The target was the nicotinamide-nucleotide amidohydrolase PncC.

Target sequence: MDEAECLGELLQARGWRLAVAESCTGGLLGHLITEIPGSSAYFLGGVLVYADAMKQRLLGVRAESLQRWGAVSAQVALEMASGVQVLTGAEIGMGITGIAGPGGGTALKPVGLTYIALAAPGERRVWRQLWSGDRAANKASSARAALRYACAYLSGVSPTSGSASAASG

Starting minibinder: NEEVIVLEMEVEPVPEDEVEEVASELYDILKDEIEALAEAGILDGPSKVNAIEELGKKIKEFKENFSEDESLLSLRITRPR

The predicted pose of the binder on its target:
């Protein structure tokens, strides 16, 4: 099943709308969502907040969070998701921040490190991933993982049940 | 009134002879993340303690259920408001 199509069905069943805040994915998440005909019914849009100043200015990400934990962190991803949720009025806001490569990594934050966050009514989630691909692959993995995590959240299942074929087989 | 924080990590397939080392590294990484969330005020003290205890259980399960397939370590943390 295409995760973007699944996400649209789940959002429409709830009457919920989605907005996204992208950094390392550069707009790819929004692109994948809008590839689905009729996505304007549930997808409000989002922001591309590549520079740290834009995370602060557009989404209210705290300067302290950027200084203490860096842009690629669980805290900043959570603030991005909450920020776009508030900015747009969507029931679900998602934030993605990471290091797609080939440069920009350190020993503590290697290339491929990505945080994906979701803010929903009464609940927030953050996922940490470490992708091992090249720049394009890491961006794609991050965007597709965000779709997968949103679908899992809305379905009430664990993202580990993305391997549910093994559990049901 | 509760808030749920889910911290998950996809784990690449692990050779059998590296499971202990990888498990130790995963523990350290996720424990540091839990501590950072607590320092940020996202987790309170009891939620941090509970999260670290659950992490230990998840790492033990990871080692005991070794698989050559990709796996997902998932840590669900609930905090009162």
């Amino acid at each position: 099943m295409d995760e973007a199509e699944c996400l649209g069905e789940l959002l429409q069943a709830r009457g919920w709308r989605l907005a996204v805040a992208e950094s390392c994915t550069g707009g790819l998440l929004g692109h994948l969502i809008t590839e689905i005909p009729g996505s304007s019914a549930y997808f409000l849009g989002g922001v591309l907040v590549y520079a740290d100043a834009m995370k602060q200015r557009l989404l209210g990400v705290r300067a302290e969070s950027l200084q203490r934990w860096g842009a690629v962190s669980a805290q900043v991803a959570l603030e991005m998701a909450s920020g776009v949720q508030v900015l747009t009025g969507a029931e679900i806001g998602m934030g993605i921040t990471g290091i797609a490569g080939p440069g920009g990594g350190t020993a503590l934050k290697p290339v491929g490190l990505t945080y994906i966050a979701l803010a929903a009514p009464g609940e927030r989630r953050v996922w940490r991933q470490l992708w091992s691909g090249d720049r394009a692959a890491n961006k794609a993995s991050s965007a597709r993982a965000a779709l997968r995590y949103a679908c899992a959240y809305l379905s009430g299942v664990s993202p580990t049940s993305g391997s549910a074929s093994a559990a049901s087989g | 009134n509760e808030e749920v924080i889910v911290l998950e990590m996809e784990v690449e397939p692990v050779p059998e002879d590296e499971v202990e080392e990888v498990a130790s590294e995963l523990y350290d990484i996720l424990k540091d993340e839990i501590e950072a969330l607590a320092e940020a005020g996202i987790l309170d003290g009891p939620s941090k303690v509970n999260a670290i205890e659950e992490l230990g259980k998840k790492i033990k399960e990871f080692k005991e259920n070794f698989s050559e397939d990709e796996s997902l370590l998932s840590l669900r943390i609930t905090r009162p408001r």

All structures and binding effects described here were computed, and none was measured.

The first mutant, I42S, changed a binder loop residue that rested against the target's Q75. The predicted effect on affinity was beneficial. The serine formed a hydrogen bond to Q75, and the binder's E39 gained contact with the target's W69. A small hydroxyl group probably suited the glutamine amide better than a branched hydrocarbon did. This mutant became the incumbent, the design on which further mutations were made and judged.

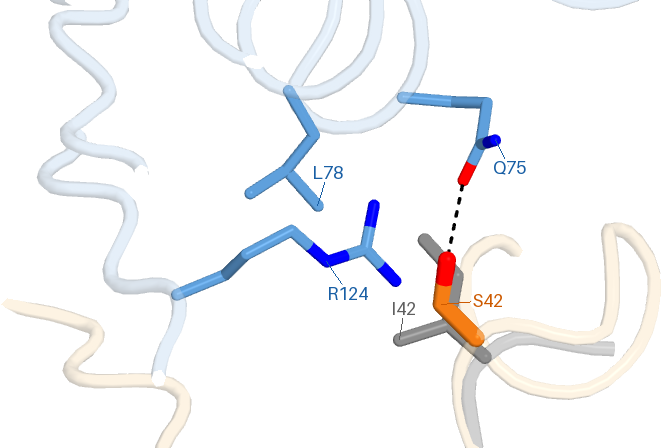
I42S beside target Q75, L78 and R124, with the old side chain gray, the new one orange and target residues blue. Dashes in these pictures mark polar contacts in a single prediction; the text follows the consensus of the predictions, so the two can differ.

E3D shortened a residue in the binder's first strand that formed a salt bridge with the target's R124. The short version for E3D: likely no change in binding. Aspartate kept the bridge, suggesting that the flexible arginine could reach an acid of either length. The mutation was not kept.

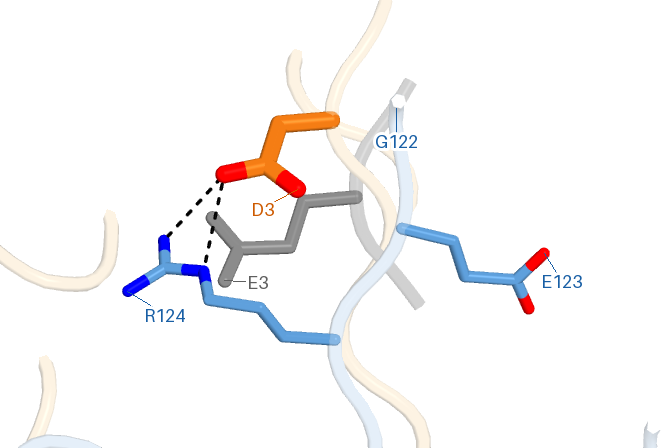
E3D with target G122, E123 and R124.

E3D/V6E paired the same shortening with a change to the binder's V6, which lay against R125 and W127 on a target strand. The modelled grip on the target loosened. D3 still bridged to target R124, while E6 made a salt bridge with R125 and a backbone hydrogen bond with V126 but no longer touched W127. The binder's E33 also lost its bridge to target R128. Since E3D alone was neutral, V6E was the likely cause, with the new charge pair apparently a poor substitute for nonpolar packing.

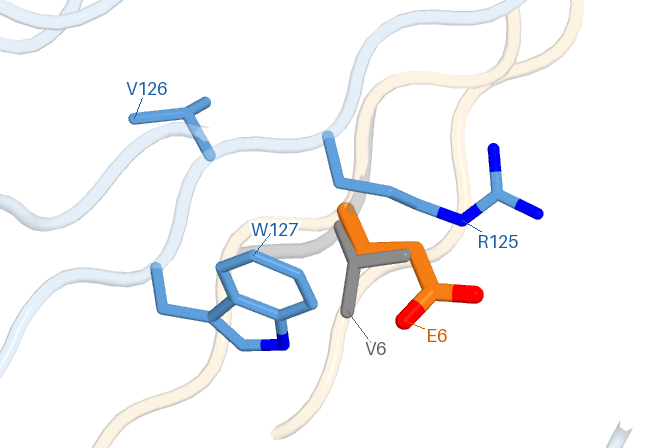
V6E with target R125, V126 and W127.

E8W/R81D replaced a binder strand glutamate that touched the target's W127 and hydrogen-bonded to its Q129, along with a terminal arginine that had no lasting target contact. The computed effect on affinity was detrimental. W8 lay against target R125 and W127, but the binder shifted and its E33 lost the salt bridge to target R128. D81 remained unengaged. The bulky indole may have forced the shift, although neither mutation was tried alone.

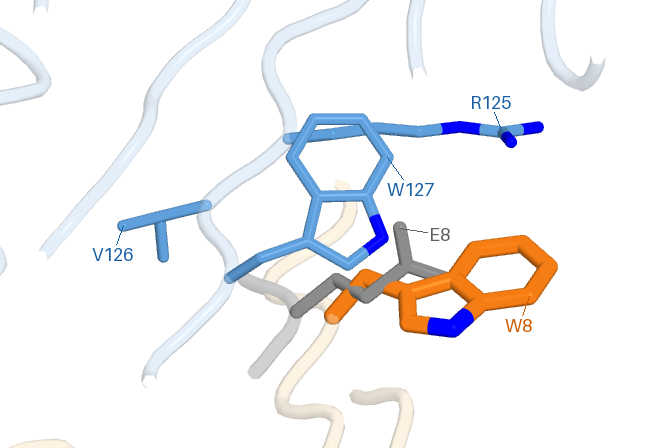
E8W with target R125, V126 and W127, the old binder laid onto the new pose.

V4E/V6D put acids in place of two binder strand valines, V4 against the target's E123 and V6 against its R125 and W127. In short, binding was likely much worse. The mutant could not be placed reliably on the target, so its contacts were unknown. E4 may have been repelled by target E123, and aspartate is poorly suited both to strands and to nonpolar packing, but the share of each was unresolved.

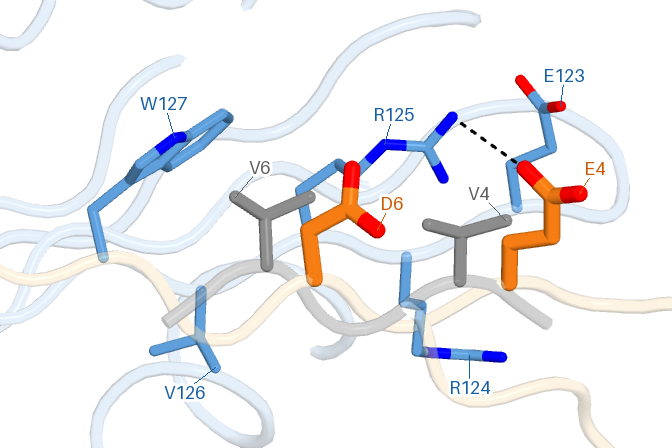
V4E/V6D along target residues E123 to W127.

E8D kept the charge but shortened the binder side chain that met the target's W127 and Q129. The grip of this mutant was predicted to loosen, and no dependable binding arrangement emerged. Aspartate holds its charge close to the backbone and is a weak strand former, so it may have unsettled the binder strand where it ran alongside the target's.

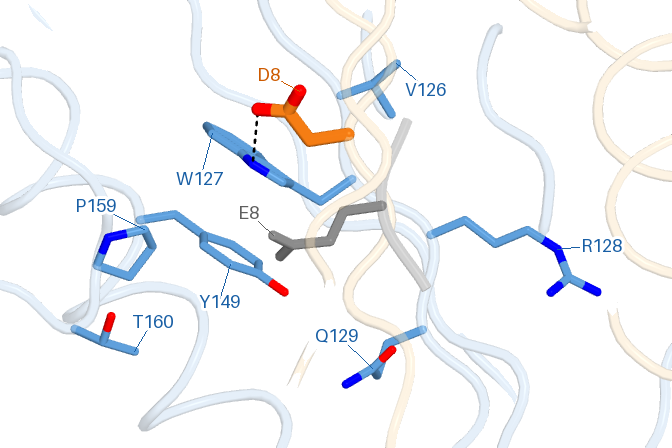
E8D with target residues including W127, R128 and Q129.

E33K reversed a charge on the binder's first helix. The glutamate lay against the target's Y115 and R128, hydrogen-bonding to the former and forming a salt bridge with the latter. The expected effect on affinity was severely detrimental, and the binder's placement became uncertain. Lysine cannot accept a hydrogen bond from tyrosine and would face a like charge on the arginine, which plausibly explained the size of the loss.

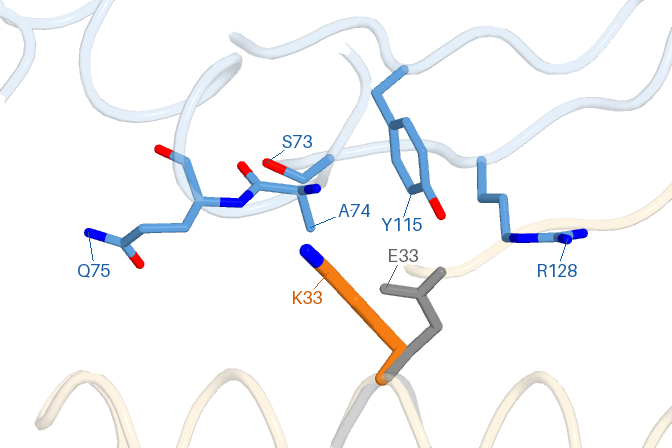
E33K laid onto the earlier design's pose, with target residues including Y115 and R128.

L7K changed a binder strand leucine that only grazed the target's V126. The short version for L7K: likely much worse binding. No trustworthy complex was obtained, and so slight a contact did not explain the result. Because side chains alternate sides along a strand, L7 may have faced the binder's own core, where a charge would disturb the fold.

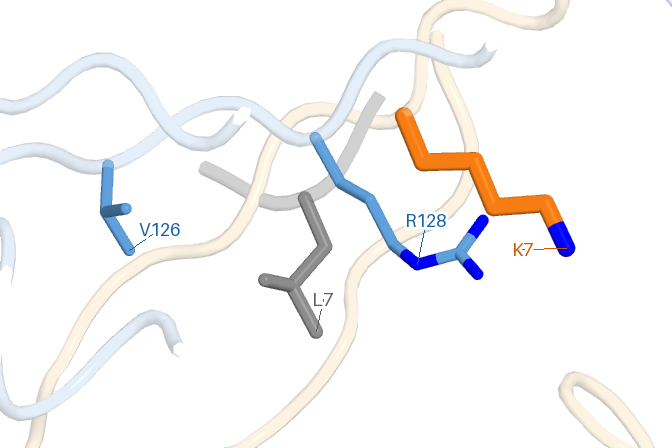
L7K with target V126 and R128.

A36G removed the methyl group that the binder's helix pressed against the target's W69. The predicted grip weakened. Glycine only brushed the indole ring, so the likely cost was lost nonpolar contact, perhaps compounded by glycine's tendency to destabilize helices. The incumbent still carried I42S alone.

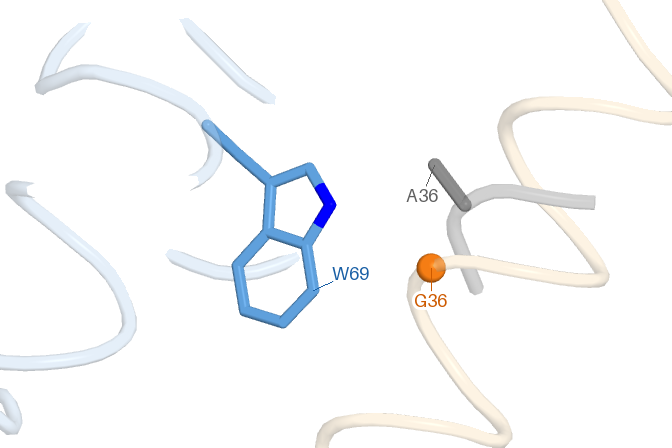
A36G with target W69.

E8K reversed the charge of the binder glutamate next to the target's W127 and Q129. Its modelled effect on affinity was detrimental. The bound arrangement was too uncertain to read contacts from, but a lysine may have been unwelcome beside a target strand already bearing R125 and R128.

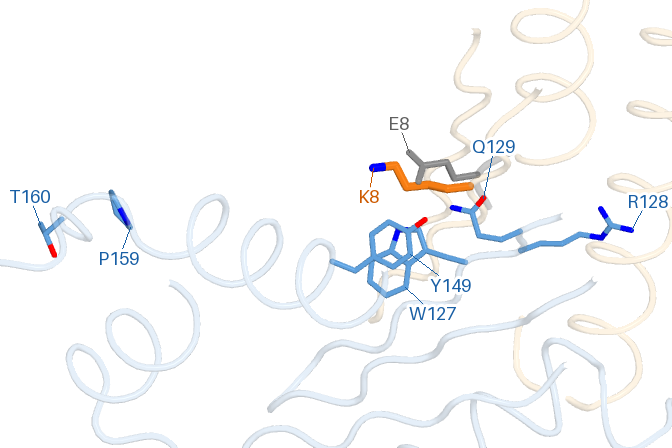
E8K with target residues including W127, R128 and Q129.

A40Y/S42N enlarged the binder's A40, which nestled against the target's W69 and Q75, and replaced the serine hydrogen-bonded to that same Q75. Put briefly, much worse binding was likely. The mutant had no reliable position on the target. Tyrosine may have been too large for the space that alanine occupied, although the loss of the serine could also have contributed.

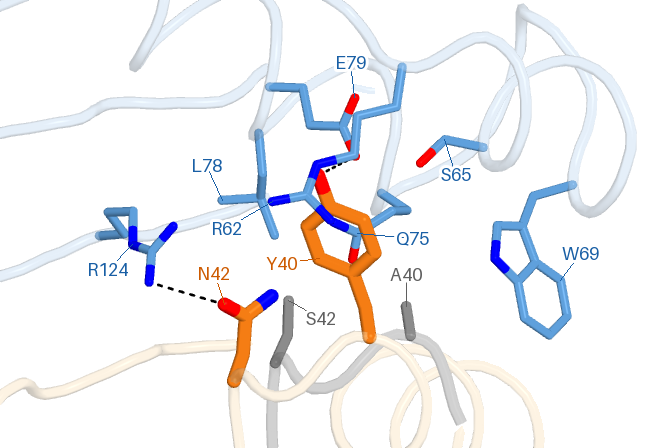
A40Y/S42N with target residues including R62, W69 and Q75.

E8K/A36I repeated the charge reversal beside the target's W127 and Q129 and enlarged the binder alanine resting on the target's W69. The computed grip loosened, again without a well-defined complex. E8K had been unfavorable by itself, so this showed only that isoleucine at binder position 36 did not rescue it.

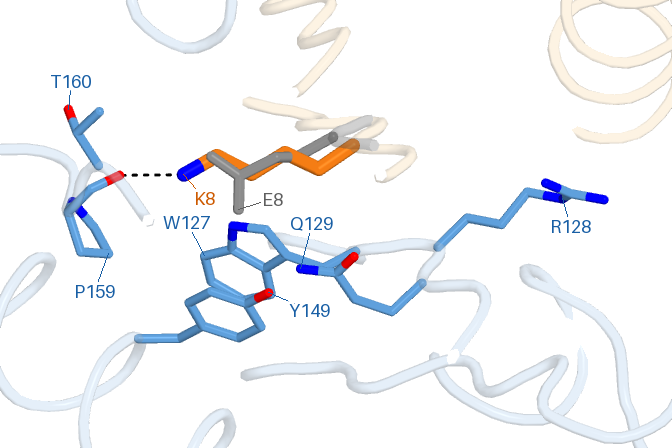
E8K from the double mutant, with target residues including W127, R128 and Q129.

E2Y replaced a glutamate near the binder's N terminus that made only glancing contact with the target's G122 and E123. The predicted effect on affinity was beneficial. The tyrosine had no persistent target contact, so the interface offered no clear explanation, though removing an acid near target E123 might have helped. The incumbent now carried E2Y/I42S.

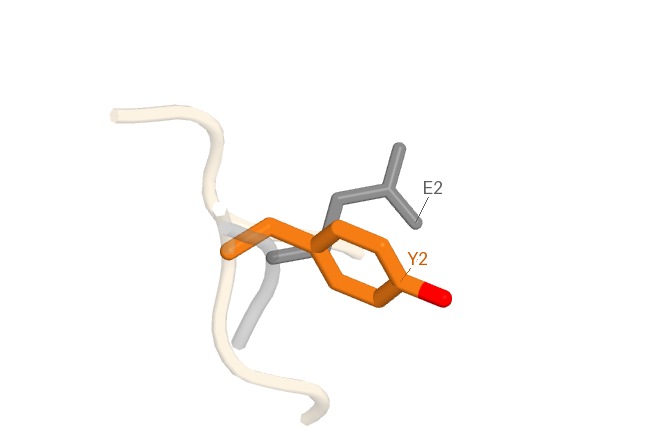
E2Y, with the old binder laid onto the new pose and no target residue near enough to draw.

E8A trimmed a binder glutamate that, in this incumbent, touched and hydrogen-bonded to the target's W127, while its backbone paired with target V126 and R128. The short version for E8A: likely better binding. Alanine kept the backbone hydrogen bonds and the packing against W127, although the binder's E10 lost contact with target T160. The position evidently did not need a charge. A small, neutral side chain may have let the strands sit together more comfortably than glutamate, aspartate, lysine or tryptophan did. E8A joined the incumbent.

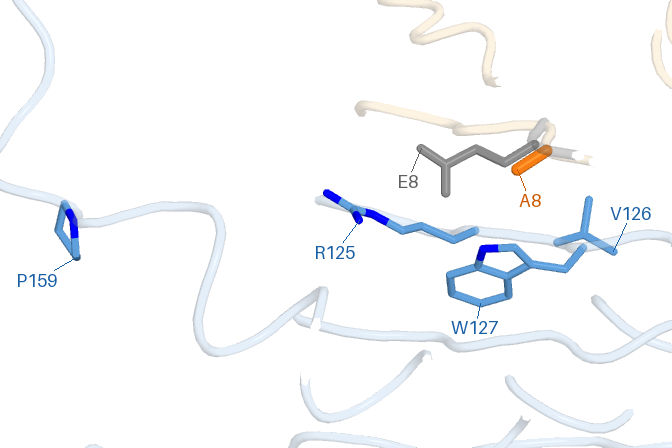
E8A with target R125, V126, W127 and P159.

Y2E/E12P restored glutamate at binder position 2, where the tyrosine now skimmed the target's A167, and put proline at a binder loop position with no stable target contact. The modelled grip tightened. E2 lightly touched target G122, and P12 stayed unengaged. The binder's E10 gained a backbone hydrogen bond with target R128 and lost its hydrogen bond to Q129. Proline may have stiffened the loop following the strand, but it was never tried alone, and the contacts did not explain why the earlier tyrosine could be given up. Both mutations were kept, leaving the incumbent as E8A/E12P/I42S.

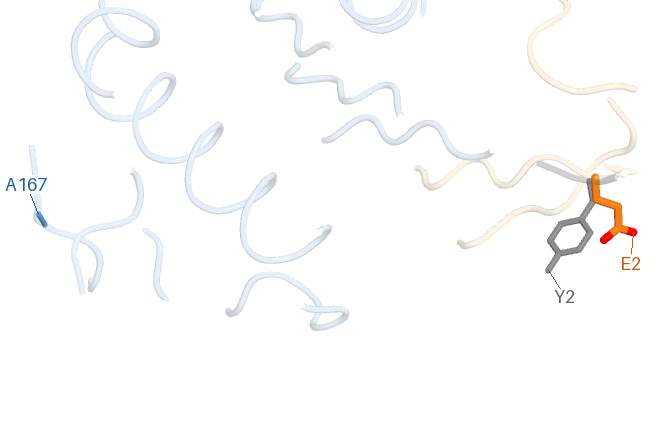
Y2E with target A167.

E10G stripped the side chain from a binder strand residue that lay against the target's Q129, hydrogen-bonded to its Y149 and paired through the backbone with its R128. The expected effect on affinity was strongly detrimental, and no credible bound structure resulted. Glycine could make none of those side-chain contacts, and its flexibility probably frayed this end of the strand pairing.

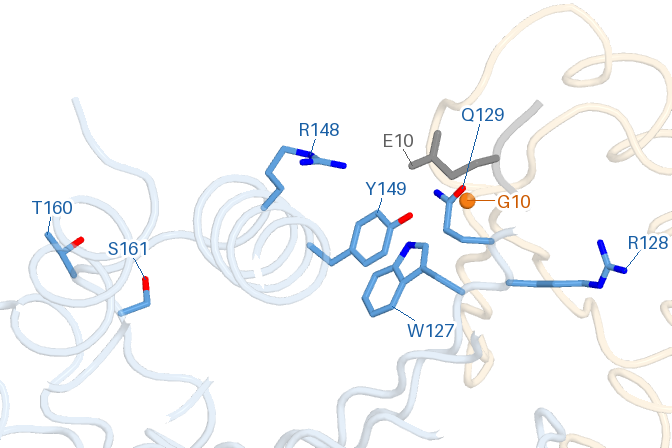
E10G with target residues including R128, Q129 and Y149.

V6F/E70N enlarged the binder valine that, in the incumbent, touched the target's R125 and made backbone hydrogen bonds with its R124 and V126. It also changed a binder loop glutamate with no regular target contact. In short, binding was likely unchanged. F6 kept the valine's contacts and also reached target W127, while N70 remained free. The binder's I5 gained contact with target R124, and its E10 a hydrogen bond to target Q129. Position 6 thus seemed to tolerate a larger nonpolar group, but the added contacts brought no evident benefit and the incumbent stood.

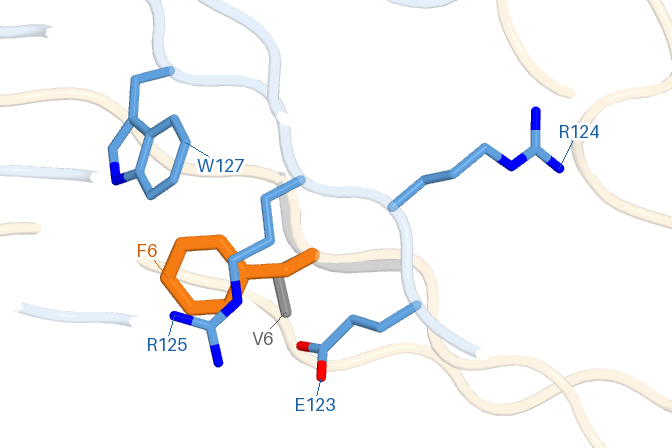
V6F with target E123, R124, R125 and W127.

V4N put a polar amide in place of the binder valine that leaned on the target's E123 and paired through its backbone with target G122 and R124. The predicted grip loosened greatly. Asparagine retained all of these interactions, and the binder's I5 even gained contact with target R124, so the contacts did not account for the loss. Valine's nonpolar surface and stronger preference for strands may have been what mattered. The mutation was dropped.

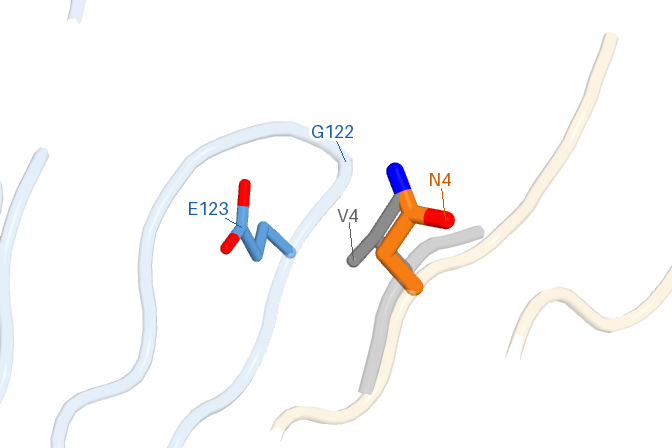
V4N with target G122 and E123.

The best design overall was E8A/E12P/I42S, which was predicted to bind far better than the starting minibinder and had a confidently modelled interface.

Final sequence: NEEVIVLAMEVPPVPEDEVEEVASELYDILKDEIEALAEAGSLDGPSKVNAIEELGKKIKEFKENFSEDESLLSLRITRPR

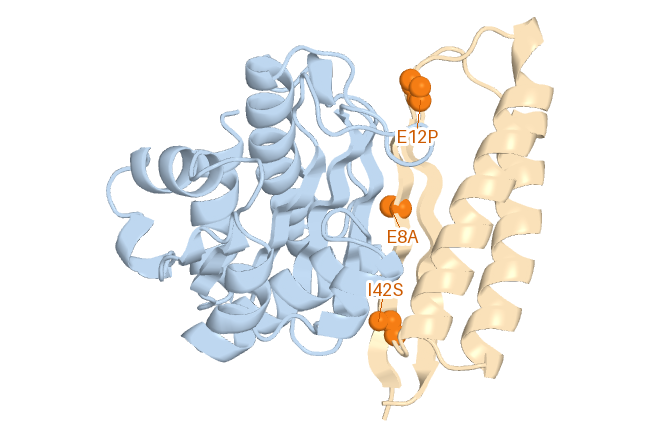
The final complex, with the target pale blue, the binder pale orange and side chains that differ from the start as orange spheres.

The predictions favored a binder whose first strand paired with the target's backbone from G122 to R128, using binder positions 4, 6, 8 and 10. Along that strand they preferred valine at 4, valine or phenylalanine at 6, leucine at 7, a small alanine at 8 against target W127, and glutamate at 10 reaching target Q129 and Y149. Either acid served at binder position 3, opposite target R124. On the binder's helix they favored glutamate at 33 for target Y115 and R128, and alanines at 36 and 40 against target W69, followed by a loop serine at 42 for target Q75. The salt bridge from binder E39 to target R68 was never probed, and the binder's P12 was favored only as part of a pair.

The changes to avoid, as predicted, were acid at binder position 6, lysine at 7, 8 or 33, asparagine at 4, aspartate at 8, and glycine at 10 or 36. Large aromatics at 8 or 40 also looked unfavorable, though only in double mutants. Extra contacts did not reliably improve predicted binding, and side chains that preserved the strand pairing and the close fit of the helix appeared to matter more.